A helical minibinder against an HTH araC/xylS-type protein

The starting design was a 70-residue minibinder that laid its first helix across an HTH araC/xylS-type domain-containing protein from Actinomycetes, with further contacts from its second helix. All structures and changes in binding described here were computed, and none was checked by experiment.

Target sequence: MTVSAAFGAERRAATQNAEAGTAQGGAGIERGERGNHVLLLDLETFDPKDRVDAFHEALTDDSVPNDIAHETSATGIRARIEAWRLGPLDLVDVRSTGFEVRRTARHVRGHRERPVVSFSLQTSGVHHAENADERYLLGTDDVAVFHELAPRRYGWSGEGSSQAVTIDMEHLGVPVDTVVRASVRLRSSPLHDLVLNHLRTLWRDPGTLAADPGAATLGNGTTDLFRALLTSAAHDTDDRRVRAAMDDSLATRVMAYVRRNLTDPELTPERIAREHAVSRRQLYAVLGRAGISLEQWVIGERLETACRLLTSPRHVGLPISAVAARSGFTSPSHFTRRFRAAYGVTPREWRRLRIQDTARSRPTDS

Starting binder: GLVERMYYRMRRAMIRLFRRALRDLFERVRRERGPGARLTPDERREFDRIYDNFFRNLDALEDQFDRFVR

Computed backbone of the complex, before any changes:
């Protein structure tokens, strides 16, 4: 075999994978007869030198950014991630060597996917978590709720495993405030142990449950149990932890609102405050405590949107002026100046650099 | 949701790592013996391992995900 012939094999493989990625949506197999299981990651199938890249791709990219650190050497890490589907719910089992995920305020601002909520059990090891400047440990007798609306850190030392039930926040249909309020006080609800025991039962044999004809109905019923627990735990109370969690998430909720309205000429501080049921003073105070100037943050958000457009495969051909307009800037020259001031390179230079980096790996600082 | 995000990212990672592994092999051959050089038997076995591992793992992931979403 010659080098030229071997290179042809690489091209054929890339073409097959591109076609499979775009064409597979319509050719699905009936859920009830074949189970709803997928092995998303098994690091043992990767060359040791590639394991860190594979692990990080499972948990993070430009649309859902995070920082990830590993306790052991890059070639010594192990992980297995698999999932089952139960109607609107995904049951996700993570087993791995020690790691930590850090999600900063910048990462939360860069989040572009529909947020999910997870109801999580730690099944081995000790889960370390940090939210709203509070550190805590999650044992096997706790249900934890994780949302994507605020900065956090989480992970474990040594080998560990967790079992999470995840759902799109929009499908969950509980007000965002309720999710945030409940997340710091689940144990205070009389429904906590009911939901804990239900989750333990789901996790005894998820494959059998996912294959059952009643799986979608079970998933809908389980979602109602989650709604009940969140409503119960969020019950109106003057709790300092609840106030801290609400304040900590306000900046993120404002960021989501601004992203949806970036090009709206009527996006004002007054409208933002009204939409979030806070005074203008309270809005600025909470943003100030998070280190956020509202005006500078809006400009930064528009620049971050531009970064993603400049490197998106779908938008690689867009002129710089079109990128500026889609990001909410009215002047391409103003856009270029603000972009250079923030990132040290022009938008054209950024696109060129990201195309080279995409051929090697994806950066995490978008 | 979350599983779809992980699937598309893992698929992309597998393709990228496959391309990188082949590129490293071909650049090494080219550097050592110049353009158009034939693969040695050991290099052919390395190519076959890279090729077979990629397609086995990708086909498994795609088949499972197709069932998962339907």
């Amino acid at each position: 075999m010659t080098v030229s012939a071997a290179f042809g094999a690489e091209r054929r493989a890339a073409t097959q994978n591109a076609e499979a990625g775009t064409a597979q949506g319509g050719a699905g197999i009936e859920r009830g007869e074949r189970g709803n299981h997928v092995l998303l990651l098994d690091l043992e199938t990767f060359d040791p030198k590639d394991r860190v890249d594979a692990f990080h791709e499972a948990l993070t990219d430009d649309s859902v950014p995070n920082d990830i650190a590993h306790e052991t050497s890059a070639t010594g890490i192990r992980a297995r991630i698999e999932a089952w589907r139960l109607g609107p719910l995904d049951l996700v089992d993570v087993r791995s060597t020690g790691f930590e995920v850090r999600r900063t305020a910048r990462h939360v601002r860069g989040h572009r996917e529909r947020p999910v909520v997870s109801f999580s059990l730690q099944t081995s090891g000790v889960h370390h978590a940090e939210n709203a400047d509070e550190r805590y440990l999650l044992g096997t007798d706790d249900v934890a709720v994780f949302h994507e609306l605020a900065p956090r850190r989480y992970g474990w030392s040594g080998e560990g495993s967790s079992q999470a039930v995840t759902i799109d926040m929009e499908h969950l249909g509980v007000p965002v405030d309720t999710v945030v309020r409940a997340s710091v006080r689940l144990r205070s609800s009389p429904l906590h142990d009911l939901v804990l025991n239900h989750l333990r039962t789901l996790w005894r044999d998820p494959g059998t449950l996912a294959a059952d004809p009643g799986a979608a109905t079970l998933g809908n019923g389980t979602t109602d149990l989650f709604r009940a627990l969140l409503t119960s735990a969020a019950h109106d109370t003057d709790d300092r932890r609840v106030r801290a969690a609400m304040d900590d998430s306000l900046a993120t909720r404002v960021m989501a609102y601004v992203r949806r309205n970036l090009t709206d000429p009527e996006l004002t501080p007054e409208r933002i405050a009204r939409e979030h049921a806070v005074s203008r003073r309270q809005l600025y105070a909470v943003l100030g405590r998070a280190g956020i100037s509202l005006e500078q943050w809006v400009i930064g958000e528009r620049l971050e949107t531009a970064c993603r457009l400049l490197t998106s495969p779908r938008h690689v051909g867009l002129p710089i002026s079109a990128v500026a307009a889609r990001s909410g800037f009215t002047s391409p020259s103003h856009f270029t100046r603000r972009f250079r001031a923030a990132y040290g390179v022009t938008p054209r230079e950024w696109r060129r650099l990201r195309i080279q980096d995409t051929a090697r790996s994806r950066p995490t600082d978008s | 949701g979350l599983v779809e995000r992980m699937y598309y990212r893992m698929r992309r990672a597998m393709i990228r790592l496959f391309r990188r592994a082949l590129r490293d092999l071909f650049e090494r051959v080219r550097r050592e013996r110049g353009p158009g050089a034939r693969l040695t038997p050991d290099e052919r076995r390395e190519f076959d391992r890279i090729y077979d591992n990629f397609f086995r793992n990708l086909d498994a992931l795609e088949d499972q995900f197709d069932r998962f979403v339907r």

Binder L2, V3, M6 and M10 covered a largely nonpolar target surface including L40, L41, A58, I81 and V116. Binder R9, R12, R16 and R20 paired with an acidic stretch formed by target D50, D53, E57 and D61. From the second helix, Q64 and F68 rested against the target's strands.

The first design combined G1→K, L17→Y and D66→S and was predicted to be harmless, though no better. Y17 kept leucine's packing against target F46 and D50 and added a hydrogen bond to the A54 backbone, but binder R20 lost its salt bridge to target D53. Gain and loss may have cancelled, and the start remained the working design.

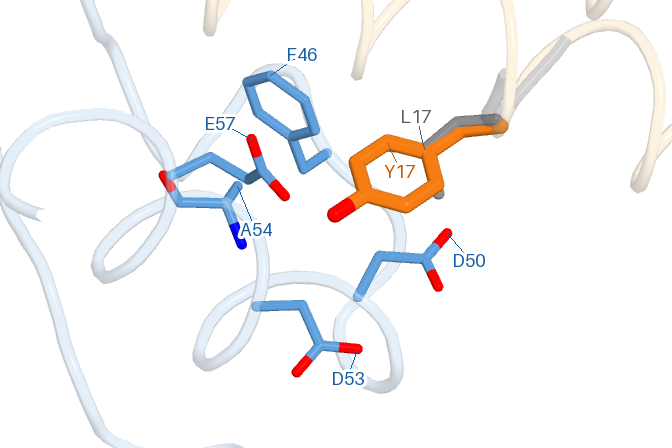
L17→Y near target F46, D50 and A54, with the old side chain gray, the new one orange and target residues blue. Here and below, any dashes link polar atoms that lie close in one sampled model; a bond that most other predictions lack is treated as absent in the text.

With R19→Y, F55→M and F68→L, the prediction came out about level, and nothing was retained. The smaller L68 gave up target V38, A83, W84 and D90. Its new backbone hydrogen bond with target G35, and a contact between binder L61 and target L40, perhaps compensated.

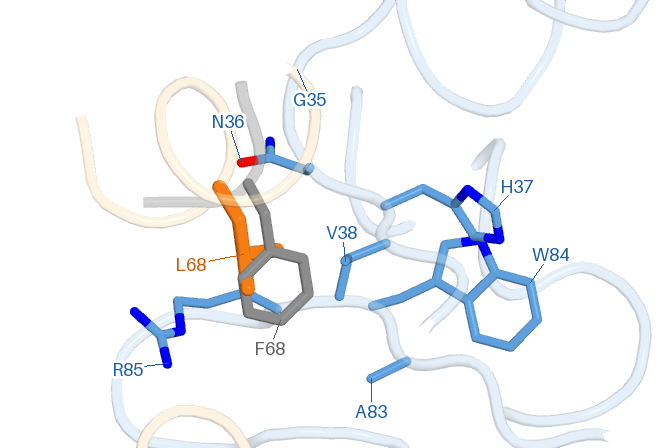
F68→L beside target G35, V38, W84 and R85.

R9→K, I15→V and R44→I together were expected to hurt and were dropped. K9 preserved the salt bridge to target D61 but lost arginine's hydrogen bonds to the backbone of target E57 and A58. Binder R12 also lost its pairing with E57. Charge alone may not replace arginine's branched hydrogen-bonding group.

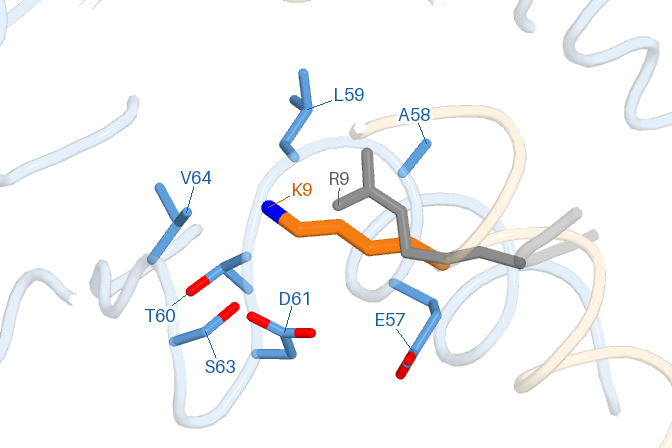
R9→K with target E57, A58 and D61.

The design carrying M10→K, F26→Y and R67→P came out far behind in the prediction and was discarded. It could not be placed reliably on the target, so its contacts were unknown. Lysine would bring charge to where methionine had met target L41, F46 and A58, and proline could disturb the end of the binder's second helix.

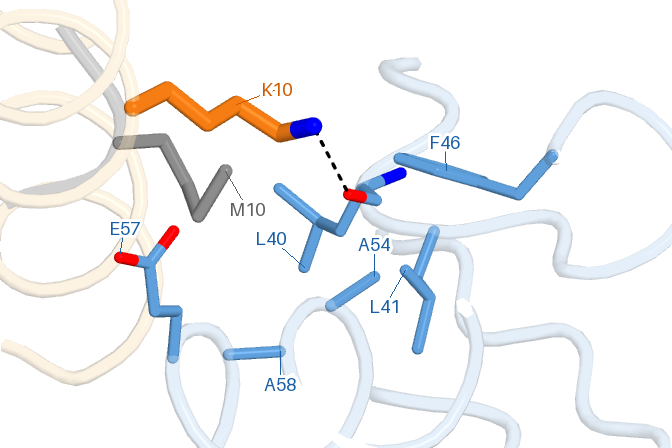
M10→K among target L41, F46 and A58.

E4→W, R11→Y and R70→N were predicted to be very harmful as a set and were not kept. No dependable binding arrangement emerged. Tryptophan could not reproduce E4's salt bridge to target R85, a plausible cost given that the other replaced residues had made little or no contact.

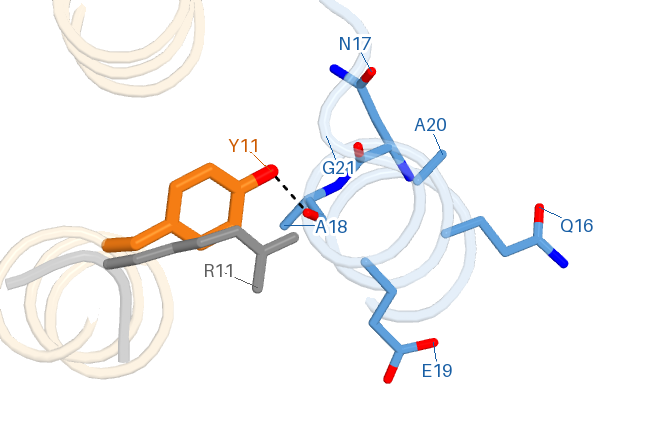
R11→Y and the target segment from Q16 to G21.

A design with E4→F, Y8→W and R44→M was far inferior by the score and was set aside. None of the new side chains engaged the target steadily, and the bridge to target R85 was gone. Both aromatic replacements thus suggested that E4 was useful despite the nearby negative charge of target D90, although neither was tested alone.

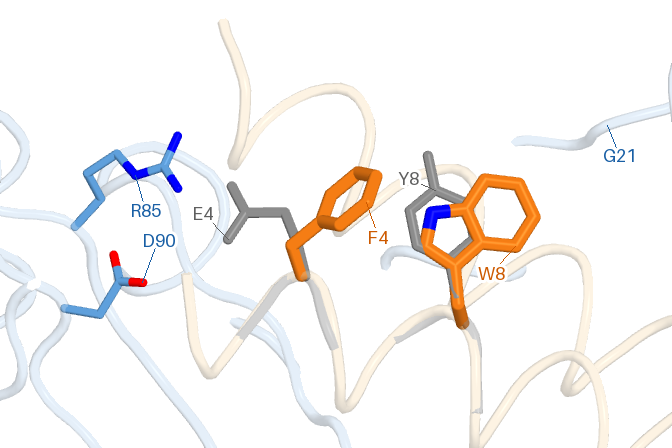
E4→F and Y8→W with target G21, R85 and D90.

The combination of R12→L, L22→M and D66→W was expected to hurt greatly and was rejected. The binder's placement became uncertain. Leucine could not replace R12's salt bridges to target E57 and D61, which may have mattered most, since binder L22 had only grazed the target and D66 had made no steady contact.

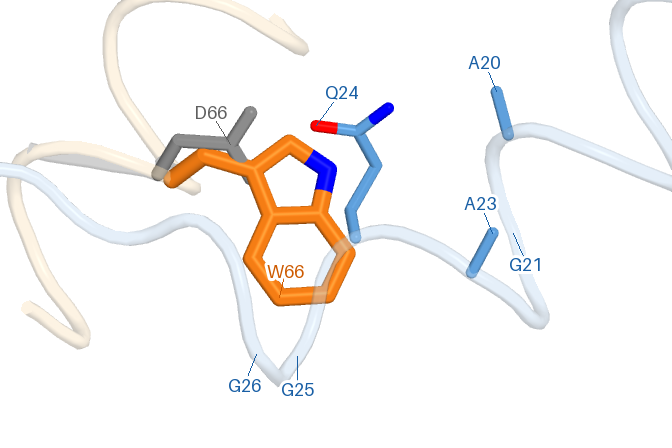
D66→W, overlaid on the earlier design's pose, near target A20, A23 and Q24.

M14→Y, L17→H and F47→Y came out ahead in the prediction and entered the working design. Y14 still lay against target F46, and it added a hydrogen bond to T45. H17 kept target F46 and D50, reached D47 and hydrogen-bonded to D50. Binder N57 also met target T45, while Y47 lost target A6. Rings bearing polar groups appeared to suit this mixed aromatic and polar patch, though no single substitution could be credited.

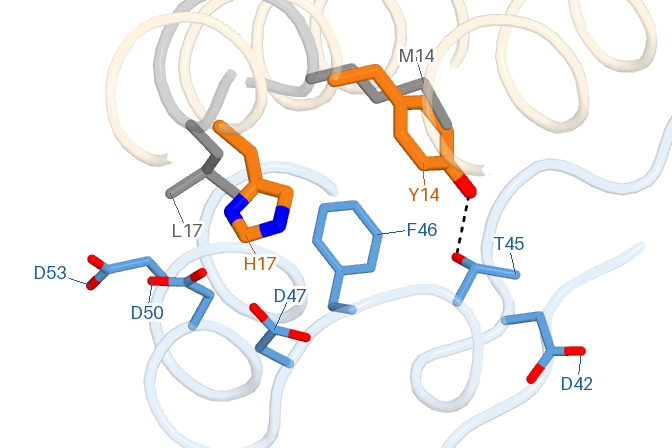
L17→H and M14→Y beside target T45, F46, D47 and D50.

Next came V3→I, M6→L and the reversion Y47→F, which were predicted to be strongly harmful and were abandoned. The model gave no trustworthy complex to explain why. V3 and M6 had both fitted against target L40, so the surface there may be sensitive to shape even among hydrophobic residues.

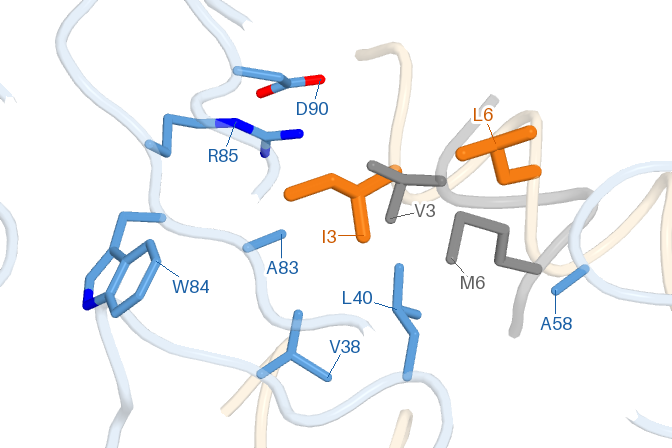
V3→I and M6→L around target L40, A58 and D90.

L2→V, R9→Q and N57→T fell far behind the working design in the prediction and were not adopted. The shorter V2 lost target T166, and T57 only brushed target T45. Neutral Q9 made neither the salt bridge to target D61 nor arginine's backbone hydrogen bonds. The binder shifted, and its R5 and R12 lost their bridges to target E148 and D61, respectively.

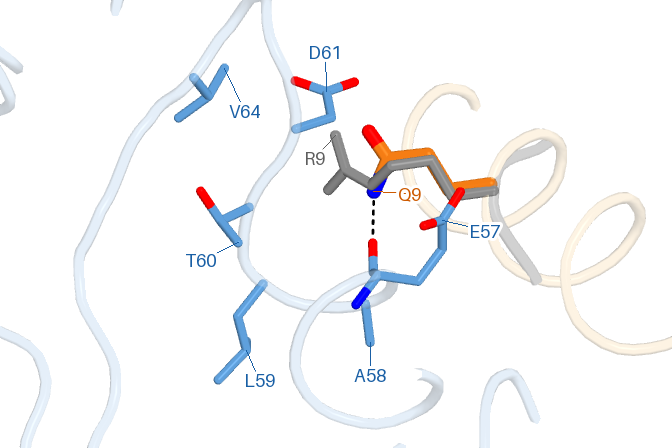
R9→Q facing target E57, A58 and D61.

A13→N, Q64→L and V69→D were expected to hurt severely, leaving the working design unchanged. Without a reliable placement, the cause remained open. Leucine's side chain could not make a hydrogen bond like that from Q64 to the target L39 backbone, and asparagine might have crowded target E57.

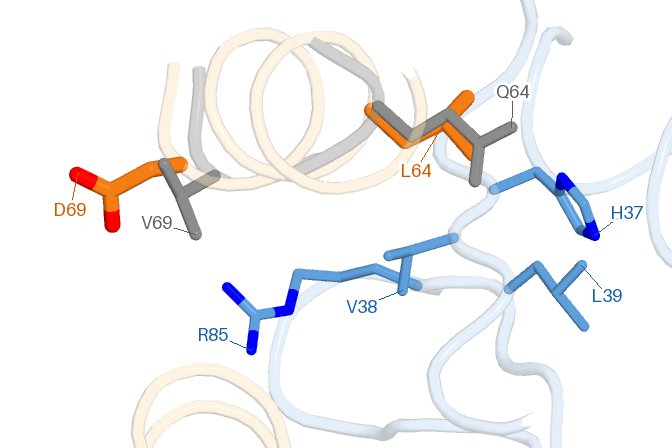
Q64→L and V69→D, overlaid on the earlier design's pose, near target V38, L39 and R85.

The design with R9→K, Y51→L and E62→D was inferior by the score and was dropped. Lysine again held target D61 but lost the backbone hydrogen bonds, while the other positions made only glancing contact before and after. The same result with different companions strengthened the case for arginine.

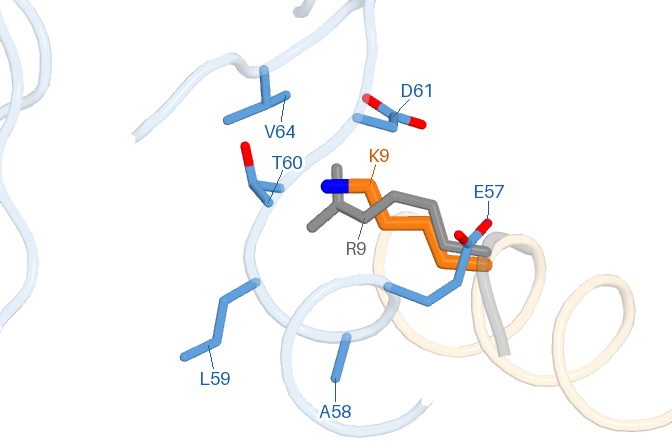
R9→K alongside the target stretch from E57 to D61.

L2→W, M10→V and D63→R were predicted to be helpful and were carried forward. W2 kept target V116 and exchanged T166 for the more hydrophobic I81 and V92. V10 traded target F46 for L40, and R63 formed a salt bridge to target E33, which aspartate could not have done. Binder M6, R9 and L61 gained packing against target L59, A58 and L40, respectively. Fuller nonpolar contact and the new charge pair may both have contributed.

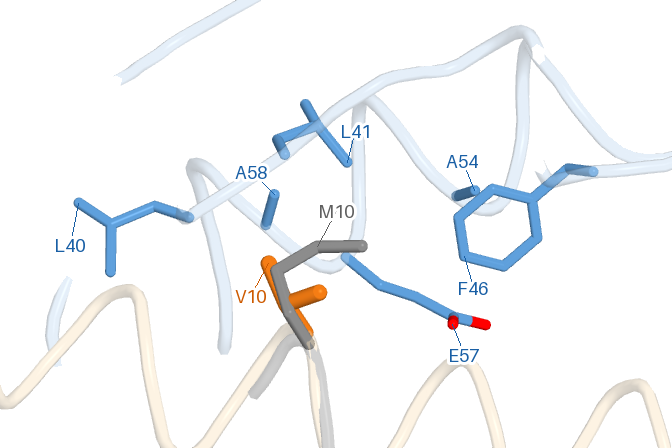
M10→V amid target L40, L41, F46 and A58.

With A13→R, F26→I and R44→H, the design came out behind in the prediction and was not kept. R13 gained salt bridges to target D50 and E57, I26 traded target V3 for A6, and H44 met target M1. However, binder R12 and R20 lost their bridges to target D61 and D53, and H17 left target F46. The added arginine may have displaced its neighbors' interactions.

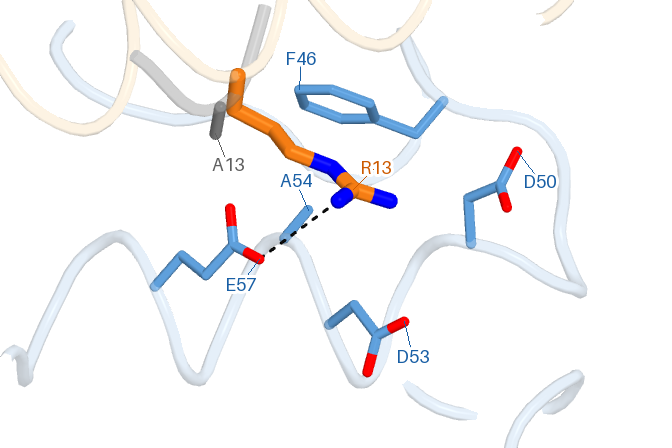
A13→R near target F46, D50 and E57.

The best design overall carried L2→W, M10→V, M14→Y, L17→H, F47→Y and D63→R, and was far superior to the start by the score.

Final binder: GWVERMYYRVRRAYIRHFRRALRDLFERVRRERGPGARLTPDERREYDRIYDNFFRNLDALERQFDRFVR

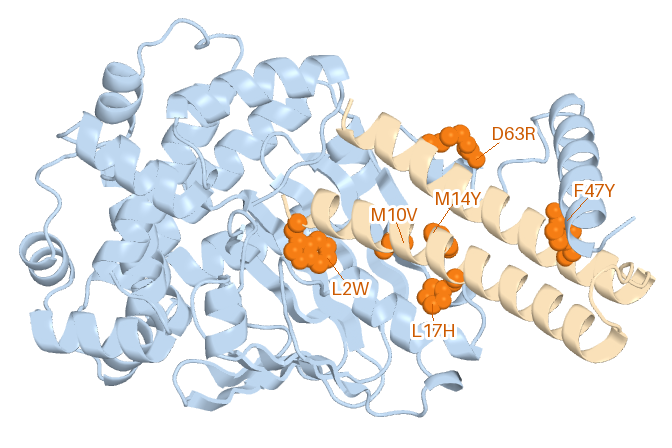
The final complex, with the target pale blue, the binder pale orange and side chains that differ from the start as orange spheres.

The predictions favored a first helix with hydrophobic residues of suitable shape, W2, V3, M6 and V10, over the target's nonpolar surface. They favored arginines at binder positions 9, 12, 16 and 20 along the acidic stretch, a small residue at 13, and polar rings at 14 and 17 beside target F46. Binder E4, R5 and R63 supplied opposite charges for target R85, E148 and E33, while Q64 bonded to the target backbone. The changes to avoid, each inferred from combined substitutions, were replacing R9 even with lysine, removing the charge at 4 or 12, placing charge at 10, reshaping 3 and 6, and enlarging 13.